The target is a protein from Bacillota, annotated as a predicted zinc-dependent hydrolase of the beta-lactamase fold, and the sequence used may be just one domain of it. The binder, an antibody Fv, was modelled against a site made of several loops and an adjoining helical surface.

Target sequence: MISVNIQSSILISGNVKIYFDPIKMDKKYDADYIFITHSHYDHFSKEDILNIKNDKTVIVCPYDVYDNCLEMGFKESNVFKVKPYEEYNFRVIKFKTVPAYNVSKPFHPKENNWVGYVIEFEGQTYYIAGDTDGLDENLSINVDTAFIPIGGTYTMDALEASEFVNKLKPKAVVPIHYGMVVGDEKDLNKFIENVDSSIKVDVLL

Starting heavy and light variable domains: VH: EVQLQQSGPELVQPGASVKISCKTSGYKKKNYVIHWVKQSHGKSLEWIGGISVPLGIPSYKQSFKDKATLTVDKSSSTAYMELNSLTSEDSAVYYCATSDFDYWGQGTLVTVSA VL: DILLTQSPAILSVSPGERVSFSCRASQSVKQHVHWFQQRINGSPRLLIEYASYSESGIPSRFSGSGSGTDFTLTINSVESEDIADYYCQQSKTYATTFGSGTKLEIK

Predicted structure:
Amino acid sequence: MISVNIQSSILISGNVKIYFDPIKMDKKYDADYIFITHSHYDHFSKEDILNIKNDKTVIVCPYDVYDNCLEMGFKESNVFKVKPYEEYNFRVIKFKTVPAYNVSKPFHPKENNWVGYVIEFEGQTYYIAGDTDGLDENLSINVDTAFIPIGGTYTMDALEASEFVNKLKPKAVVPIHYGMVVGDEKDLNKFIENVDSSIKVDVLL
Amino acid sequence: EVQLQQSGPELVQPGASVKISCKTSGYKKKNYVIHWVKQSHGKSLEWIGGISVPLGIPSYKQSFKDKATLTVDKSSSTAYMELNSLTSEDSAVYYCATSDFDYWGQGTLVTVSA
Amino acid sequence: DILLTQSPAILSVSPGERVSFSCRASQSVKQHVHWFQQRINGSPRLLIEYASYSESGIPSRFSGSGSGTDFTLTINSVESEDIADYYCQQSKTYATTFGSGTKLEIK
Repeated sequence: MISVNIQSSILISGNVKIYFDPIKMDKKYDADYIFITHSHYDHFSKEDILNIKNDKTVIVCPYDVYDNCLEMGFKESNVFKVKPYEEYNFRVIKFKTVPAYNVSKPFHPKENNWVGYVIEFEGQTYYIAGDTDGLDENLSINVDTAFIPIGGTYTMDALEASEFVNKLKPKAVVPIHYGMVVGDEKDLNKFIENVDSSIKVDVLL
Repeated sequence: EVQLQQSGPELVQPGASVKISCKTSGYKKKNYVIHWVKQSHGKSLEWIGGISVPLGIPSYKQSFKDKATLTVDKSSSTAYMELNSLTSEDSAVYYCATSDFDYWGQGTLVTVSA
Repeated sequence: DILLTQSPAILSVSPGERVSFSCRASQSVKQHVHWFQQRINGSPRLLIEYASYSESGIPSRFSGSGSGTDFTLTINSVESEDIADYYCQQSKTYATTFGSGTKLEIK
């Protein structure tokens, strides 16, 4: 099961629960895995992570929040710091990291080594893009479902995102990062209008 | 209703500095940029720079990097532009605008006396 | 810098006429051109975004078209309230630029 709570807060639930950039979380203490794309406040929230973590929770995070994760009471052996172009096999989950940055905007510099994730889980593949422009080096990603920001201002706008998705050609795309923090329903409509009809658009927000 | 309210007109002497405010109200987006635009009398619009309200990260047109300083007070949703070392060439109306330029302030007239 | 050249500098038309404003970019900006109206003593007002998408509340007589380097704003039937300066803007780069403007006059 896939749900998007708000903006880019994603849950992929199967035999384990996998959270991405958790925000506005209830106290469930049920996370098996937590993945963090970058350190901005709307993607990395100590309070929300503490609401879902337990003693066995594994967290995967960029270098710039690694020490913060250790201070939150994660076992050091369950904290994995990552940068682009790394691969991990946790048996239940296989994943690799890809770059996530802005080409010309100042908000997500390439040098911060922030990441998107390509995940294989229960026979399905997922691309969680993070906050990024449509990067040419990411066009080689081949997945069943891509989670793509469309809100503009800090990330791709709806037209840039639709162009990127049309080149990427996933089986399905979930537009994220719009409505409550950036972007609005006009951005969603522009995105849908411009995505090739062969690609399923799943509106989960 | 979304409103960008700018501070009032400024009459200043050459060599002085001025700080203009832009307060945003009614805007539902939490992550946005405030852009600043110069319009000299009878001339077109010139982008000065923009600042991310939640992040406090400014960016400037190259020609304004040494002239303008953009800051923000996130708790009051107020952006500021400070212009330093004023000359007559800085006399203009200055506007603030939201990320997509869909909402604009009323403008602030800055007049640098001779 | 991406330069936007607007022509003509002044358009003078009678009420009810169709008028077109031209904006040419020095390099391709794809669909990232936006149009603004500025009445005398007023702030700029966004009319059209992304070449052809009308803002909410804009009269239907306004429309936009174009892609790449050549863009057009059209007023189907000019009204006296349309007396204003009109500017195009490119947002393909974060360092946005505005055109030189076209003044609309009513005969």

The loops offered aromatic side chains (His40, Tyr41, Phe107, Tyr154) and a largely nonpolar stretch from Gly179 to Gly183, and mostly faced the heavy chain. The light chain covered a more charged patch around Asp157, Glu163, Lys190 and Glu193.

Antibody residues carry the prefix H: or L: and are numbered sequentially along each chain, while unprefixed residues belong to the target. Each variant was compared with the parent sequence, meaning the best design up to that point. All structures and binding outcomes here are computer predictions, not measurements.

## H:Ser52, H:Asp100 and L:Tyr50

The first variant put aspartate in place of H:Ser52, glycine in place of H:Asp100 and alanine in place of L:Tyr50. Computed binding went down sharply.

In CDR-H2, the aspartate still lay against Phe107 and Tyr154 but lacked the serine's hydrogen bond to Tyr154. In CDR-L2, alanine gave up the tyrosine's hydrogen bond to Asp157 and most of its packing, and L:His32 lost its bond to Asp157 too. The glycine removed only a faint CDR-H3 contact with Thr153. The lost bonds and packing are plausible causes, though the three mutations cannot be separated.

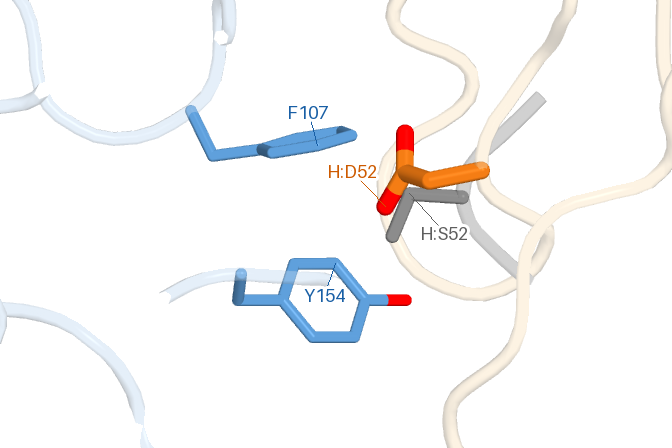
Aspartate in place of H:Ser52 beside Phe107 and Tyr154, with the old side chain gray, the new one orange and target residues blue. Throughout, dashed lines are the polar contacts of just the one model drawn; the text follows the consensus of the predictions, so the two can differ.

## Asparagine at H:52

Asparagine in place of H:Ser52, with nothing else changed, was predicted to be strongly deleterious. The model could no longer place the antibody reliably, so there were no new contacts to inspect. Asparagine can form hydrogen bonds, but its amide may be too bulky for the spot that serine occupied against Phe107 and Tyr154.

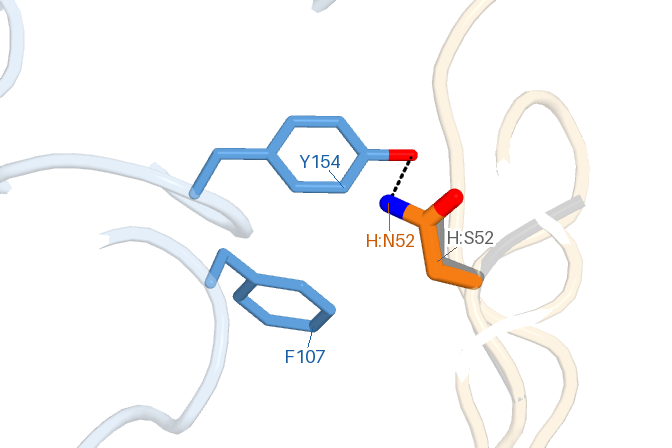
Asparagine in place of H:Ser52, with Phe107 and Tyr154.

## Glutamine at H:52

With glutamine in place of H:Ser52, the variant scored far below the parent sequence. Again no dependable binding geometry emerged. An extra methylene gives the amide more reach, but the site seemed to call for a small hydroxyl held close to the backbone.

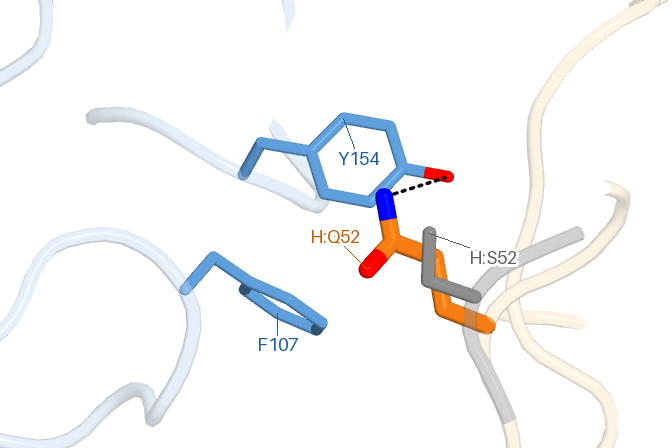
Glutamine in place of H:Ser52, near Phe107 and Tyr154.

## Lysine at H:55

Lysine went in place of H:Leu55, further along CDR-H2, and the modelled interface deteriorated badly. The leucine had rested against His40, whereas the lysine variant had no well-defined placement. A flexible, charged side chain is probably a poor substitute for a branched hydrocarbon on this aromatic surface.

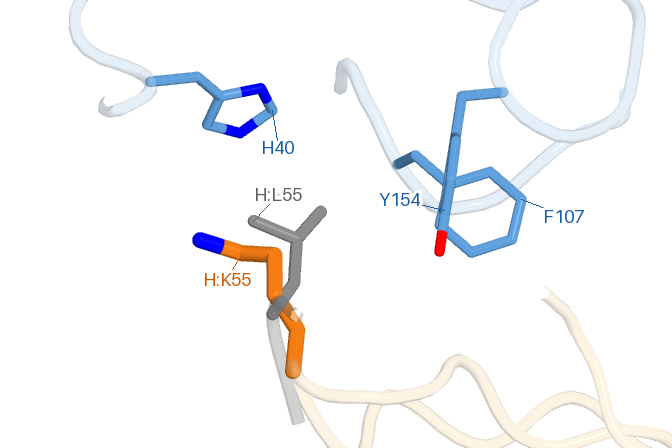
Lysine in place of H:Leu55, with His40, Phe107 and Tyr154.

## Arginine at H:100

Arginine in place of H:Asp100 was predicted to be beneficial. The aspartate had only grazed Thr153, but arginine reached from CDR-H3 to form a salt bridge with Asp187 and a hydrogen bond to the backbone of Gly151. Its length and positive charge appear well matched to that acidic partner.

Elsewhere, H:Lys29 gained packing on Val181 and Val182, while L:Glu55 lost a salt bridge with Lys186. This variant became the parent sequence.

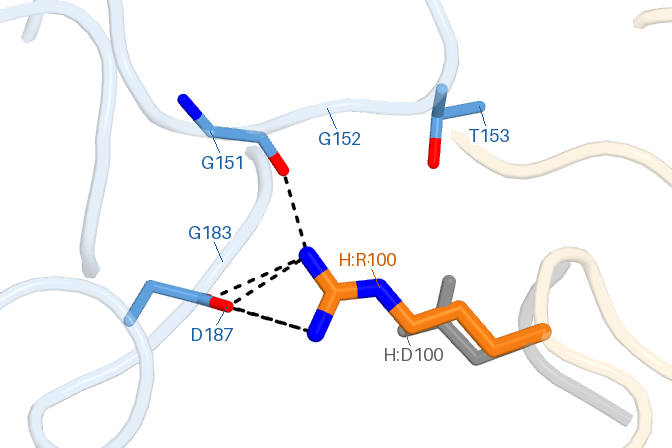
Arginine in place of H:Asp100, with Gly151, Thr153 and Asp187.

## Three neighbours in CDR-H2

This variant combined threonine in place of H:Val53, phenylalanine in place of H:Pro54 and threonine in place of H:Leu55. It scored below the parent sequence.

Phenylalanine kept the proline's contact with Tyr41 and added His40. However, H:Thr55 only brushed His40 and Phe107, where leucine had packed, and H:Thr53 lost the valine's marginal contact with Tyr154. The thinner packing at H:55, or a loop loosened by losing its proline, may have outweighed the new ring.

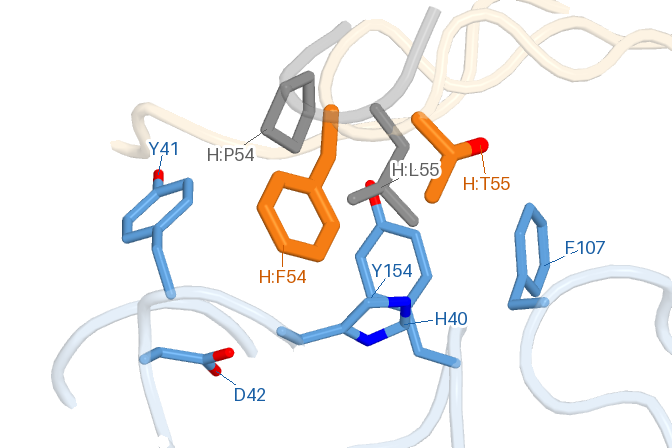
Phenylalanine in place of H:Pro54 and threonine in place of H:Leu55, with His40, Tyr41 and Phe107.

## H:Ser52, L:Glu49 and L:Thr93

Next came threonine in place of H:Ser52, aspartate in place of L:Glu49 and glutamine in place of L:Thr93. Computed binding fell steeply, and the complex could not be modelled with confidence.

Threonine keeps serine's hydroxyl but adds a methyl group, which might crowd Phe107 or Tyr154. Aspartate shortens a framework side chain that had formed a salt bridge with Lys190. L:Thr93, in CDR-L3, had no regular target contact. The first two mutations are the likelier suspects, but neither was tested alone.

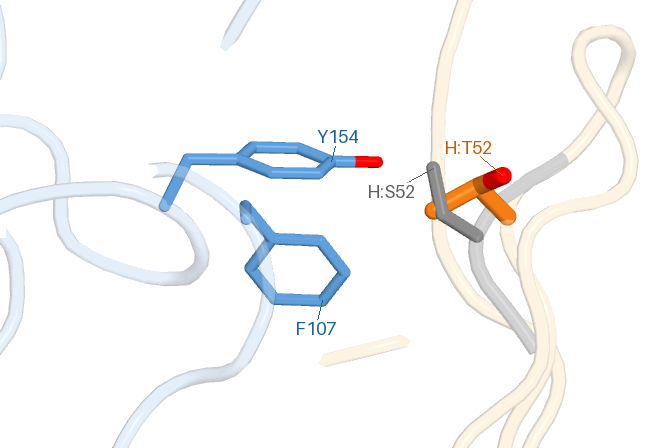
Threonine in place of H:Ser52, laid onto the parent sequence's pose beside Phe107 and Tyr154.

## Three light-chain tyrosines

Phenylalanine in place of both L:Tyr50 and L:Tyr53, together with serine in place of L:Tyr94, made the modelled interface deteriorate severely.

In the parent sequence, the two CDR-L2 tyrosines packed on Lys190, with L:Tyr50 hydrogen bonding to Asp157 and L:Tyr53 to Glu193 and Asn194. Phenylalanine lacks the hydroxyl for such bonds. Serine, meanwhile, removed a CDR-L3 ring that had covered Lys105, Pro106 and Phe107. The variant found no reliable pose, and the share of each mutation is unknown.

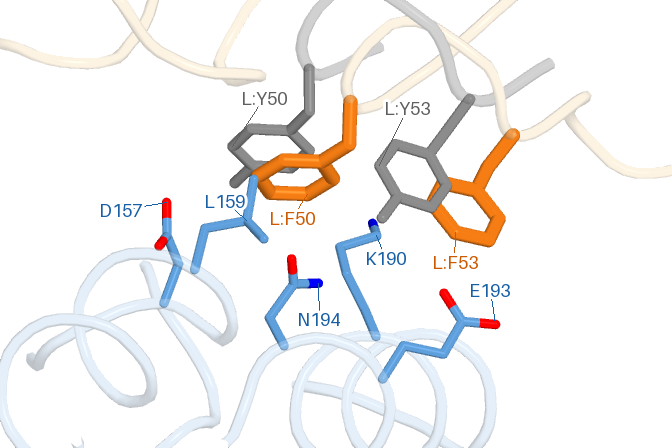
Phenylalanine in place of L:Tyr50 and L:Tyr53, with Asp157, Leu159, Lys190, Glu193 and Asn194.

## Tryptophan at H:100

The variant with tryptophan in place of H:Arg100 scored far below the parent sequence. Its position on the target was uncertain. Tryptophan cannot reproduce the salt bridge with Asp187, and its broad, rigid ring may not fit where the slender arginine reached toward Gly151.

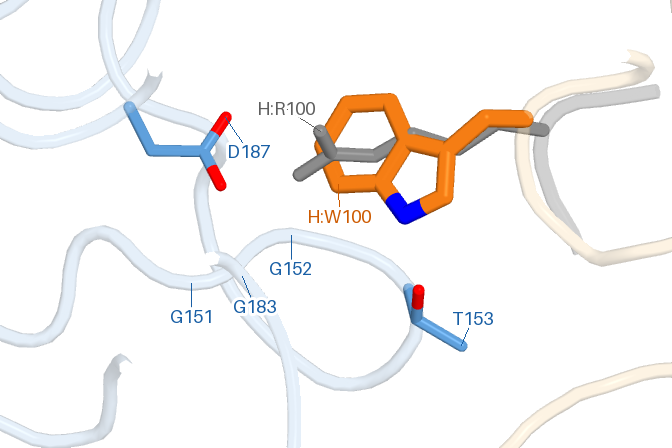
Tryptophan in place of H:Arg100, with Gly151, Thr153 and Asp187.

## Arginine at L:56

Arginine in place of L:Ser56, in CDR-L2, was predicted to be roughly neutral. The serine had hydrogen bonded to Lys186, while arginine made only glancing contact with it. That bond apparently contributed little, and the parent sequence was kept.

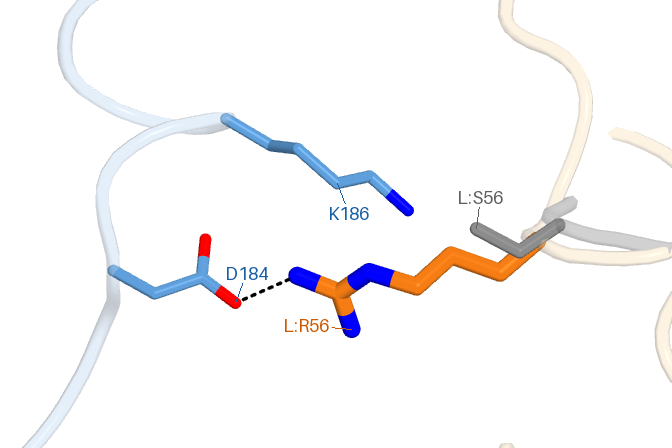
Arginine in place of L:Ser56, with Asp184 and Lys186.

## H:Asn31, H:Arg100 and L:Tyr50

Serine was put in place of H:Asn31, glutamate in place of H:Arg100 and phenylalanine in place of L:Tyr50. Computed binding went down.

In CDR-H1, serine traded the asparagine's hydrogen bonds with Tyr41 and Asp42 for one to Tyr154 and a backbone bond to Val181. Glutamate lost both of arginine's polar contacts and set a negative charge near Asp187. Phenylalanine preserved the packing on Asp157, Leu159 and Lys190, but not the hydrogen bond to Asp157. The charge reversal is a reasonable suspect, although it was not isolated.

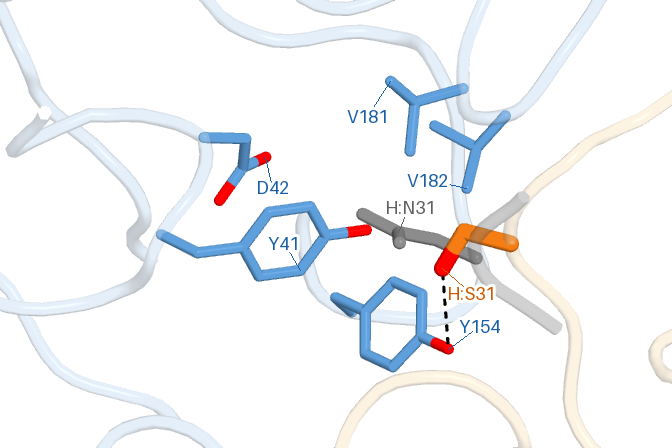
Serine in place of H:Asn31, with Tyr41, Asp42, Tyr154 and Val181.

## H:Tyr32, H:Val33 and L:Gln31

With proline in place of H:Tyr32, leucine in place of H:Val33 and arginine in place of L:Gln31, the modelled interface improved.

In CDR-H1, leucine packed on Phe107 and Thr153, where valine had been resting on Tyr154. Proline lost a backbone hydrogen bond to Tyr154 and hardly touched it, and H:Asn31 lost packing on Tyr154 and Val181. In CDR-L1, arginine kept the contact with Leu159 and added a hydrogen bond to Asn194. The longer reach of leucine or arginine could explain the gain, but the credit belongs to the set. All three were carried into the new parent sequence.

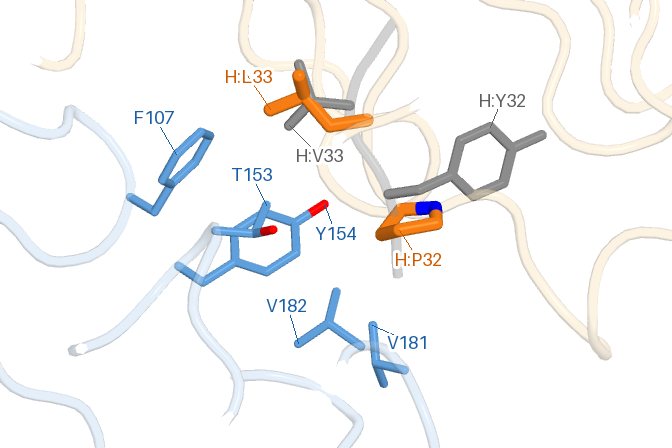
Leucine in place of H:Val33 and proline in place of H:Tyr32, with Phe107, Thr153 and Tyr154.

## Tyrosine at H:29

Computed binding went up with tyrosine in place of H:Lys29. By this stage the CDR-H1 lysine had no persistent contact with the target. Tyrosine lay along Gly179, Met180, Val181 and Val182 and hydrogen bonded to the backbone of Gly183, while H:Leu33 gained contact with Tyr154.

A ring tipped with a hydroxyl seems well suited to a nonpolar loop with accessible backbone. The mutation joined the parent sequence.

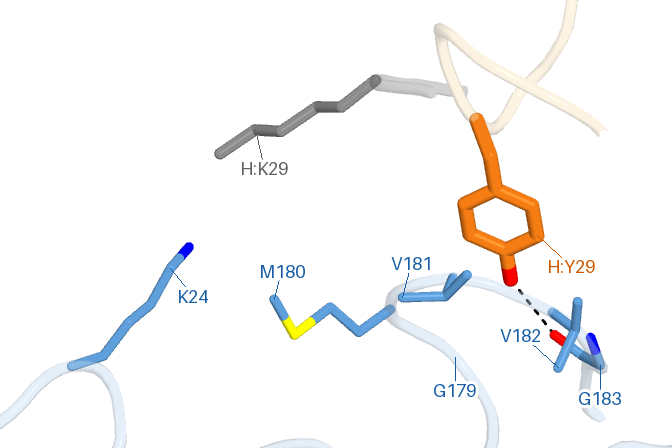
Tyrosine in place of H:Lys29, with the target loop from Gly179 to Gly183.

## Asparagine at H:33

Asparagine in place of H:Leu33 was predicted to be deleterious. Leucine had packed on Phe107, Thr153 and Tyr154, and asparagine kept only Thr153. The two are similar in size, which suggests that the aromatic rings favor a nonpolar partner here. Other contacts slipped too, including H:Tyr29 with Val182, H:Ile57 with Pro106 and the hydrogen bond from H:Ser99 to Thr153.

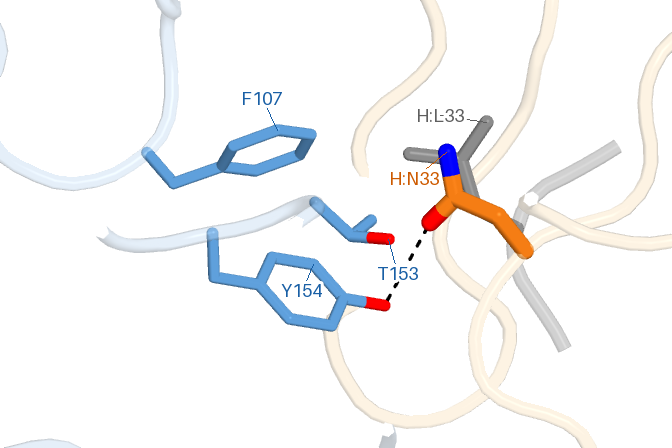
Asparagine in place of H:Leu33, with Phe107, Thr153 and Tyr154.

## Leucine at H:100

Leucine in place of H:Arg100 sent computed binding sharply down. It made only slight contact with Thr153, and the salt bridge to Asp187 was gone. Arginine had been close to the like-charged Lys190, but removing that repulsion evidently did not compensate. As with tryptophan, nonpolar bulk seemed unable to replace the charge pair.

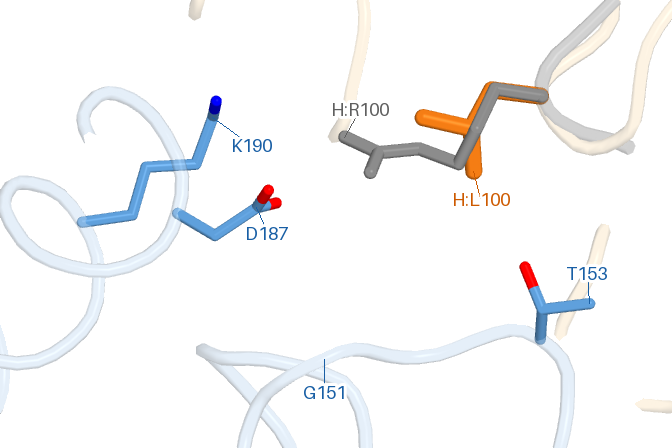
Leucine in place of H:Arg100, with Gly151, Thr153, Asp187 and Lys190.

## Threonine at H:99

With threonine in place of H:Ser99, in CDR-H3, the variant scored below the parent sequence. Threonine still packed on Thr153 but lost the serine's hydrogen bond to it. H:Tyr29 also lost its contacts with Val181, Val182 and Gly183, although L:Glu55 regained its salt bridge with Lys186. The added methyl may have shifted the heavy chain enough to disturb the neighbouring loop.

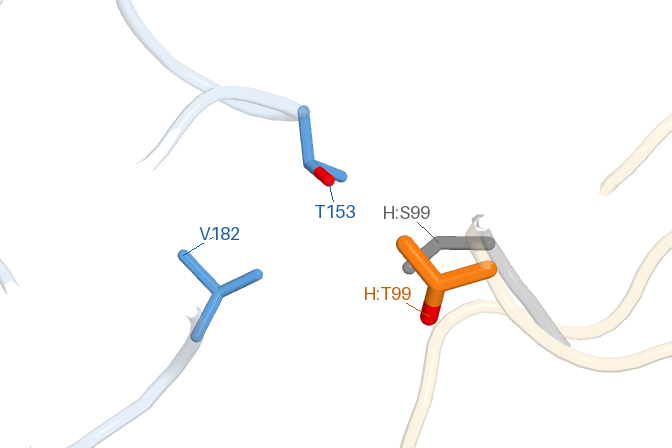
Threonine in place of H:Ser99, with Thr153 and Val182.

## What the target wants from a binder

The best design carried five mutations: H:Tyr29, H:Pro32, H:Leu33, H:Arg100 and L:Arg31. It scored far above the starting antibody, with a confidently predicted interface.

Final sequence: VH: EVQLQQSGPELVQPGASVKISCKTSGYKYKNPLIHWVKQSHGKSLEWIGGISVPLGIPSYKQSFKDKATLTVDKSSSTAYMELNSLTSEDSAVYYCATSRFDYWGQGTLVTVSA VL: DILLTQSPAILSVSPGERVSFSCRASQSVKRHVHWFQQRINGSPRLLIEYASYSESGIPSRFSGSGSGTDFTLTINSVESEDIADYYCQQSKTYATTFGSGTKLEIK

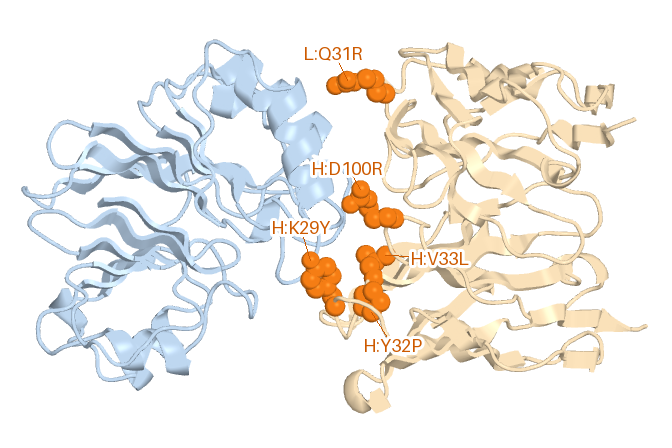
The whole final complex, with the target pale blue, the binder pale orange and the side chains that differ from the start as orange spheres.

On the heavy chain, the predictions favor nonpolar side chains against the target's aromatic rings, with leucine at H:33 and H:55. They favor tyrosine at H:29 to cover the Gly179 to Gly183 loop, and arginine at H:100 to reach Asp187. Small serines were preferred at H:52 and H:99, where they hydrogen bonded to Tyr154 and Thr153.

On the light chain, the favored design kept tyrosines at L:50 and L:53 for packing and hydrogen bonds, and at L:94 for packing around Pro106. L:Glu49 paired with Lys190, and L:Arg31 reached Asn194. The evidence for these positions is less direct, because they were only changed in combinations.

The predictions argue against enlarging either serine, putting polar or charged residues at H:33 or H:55, and placing acidic or hydrophobic side chains at H:100. Even one extra methyl group may be too much where a small hydroxyl already fits.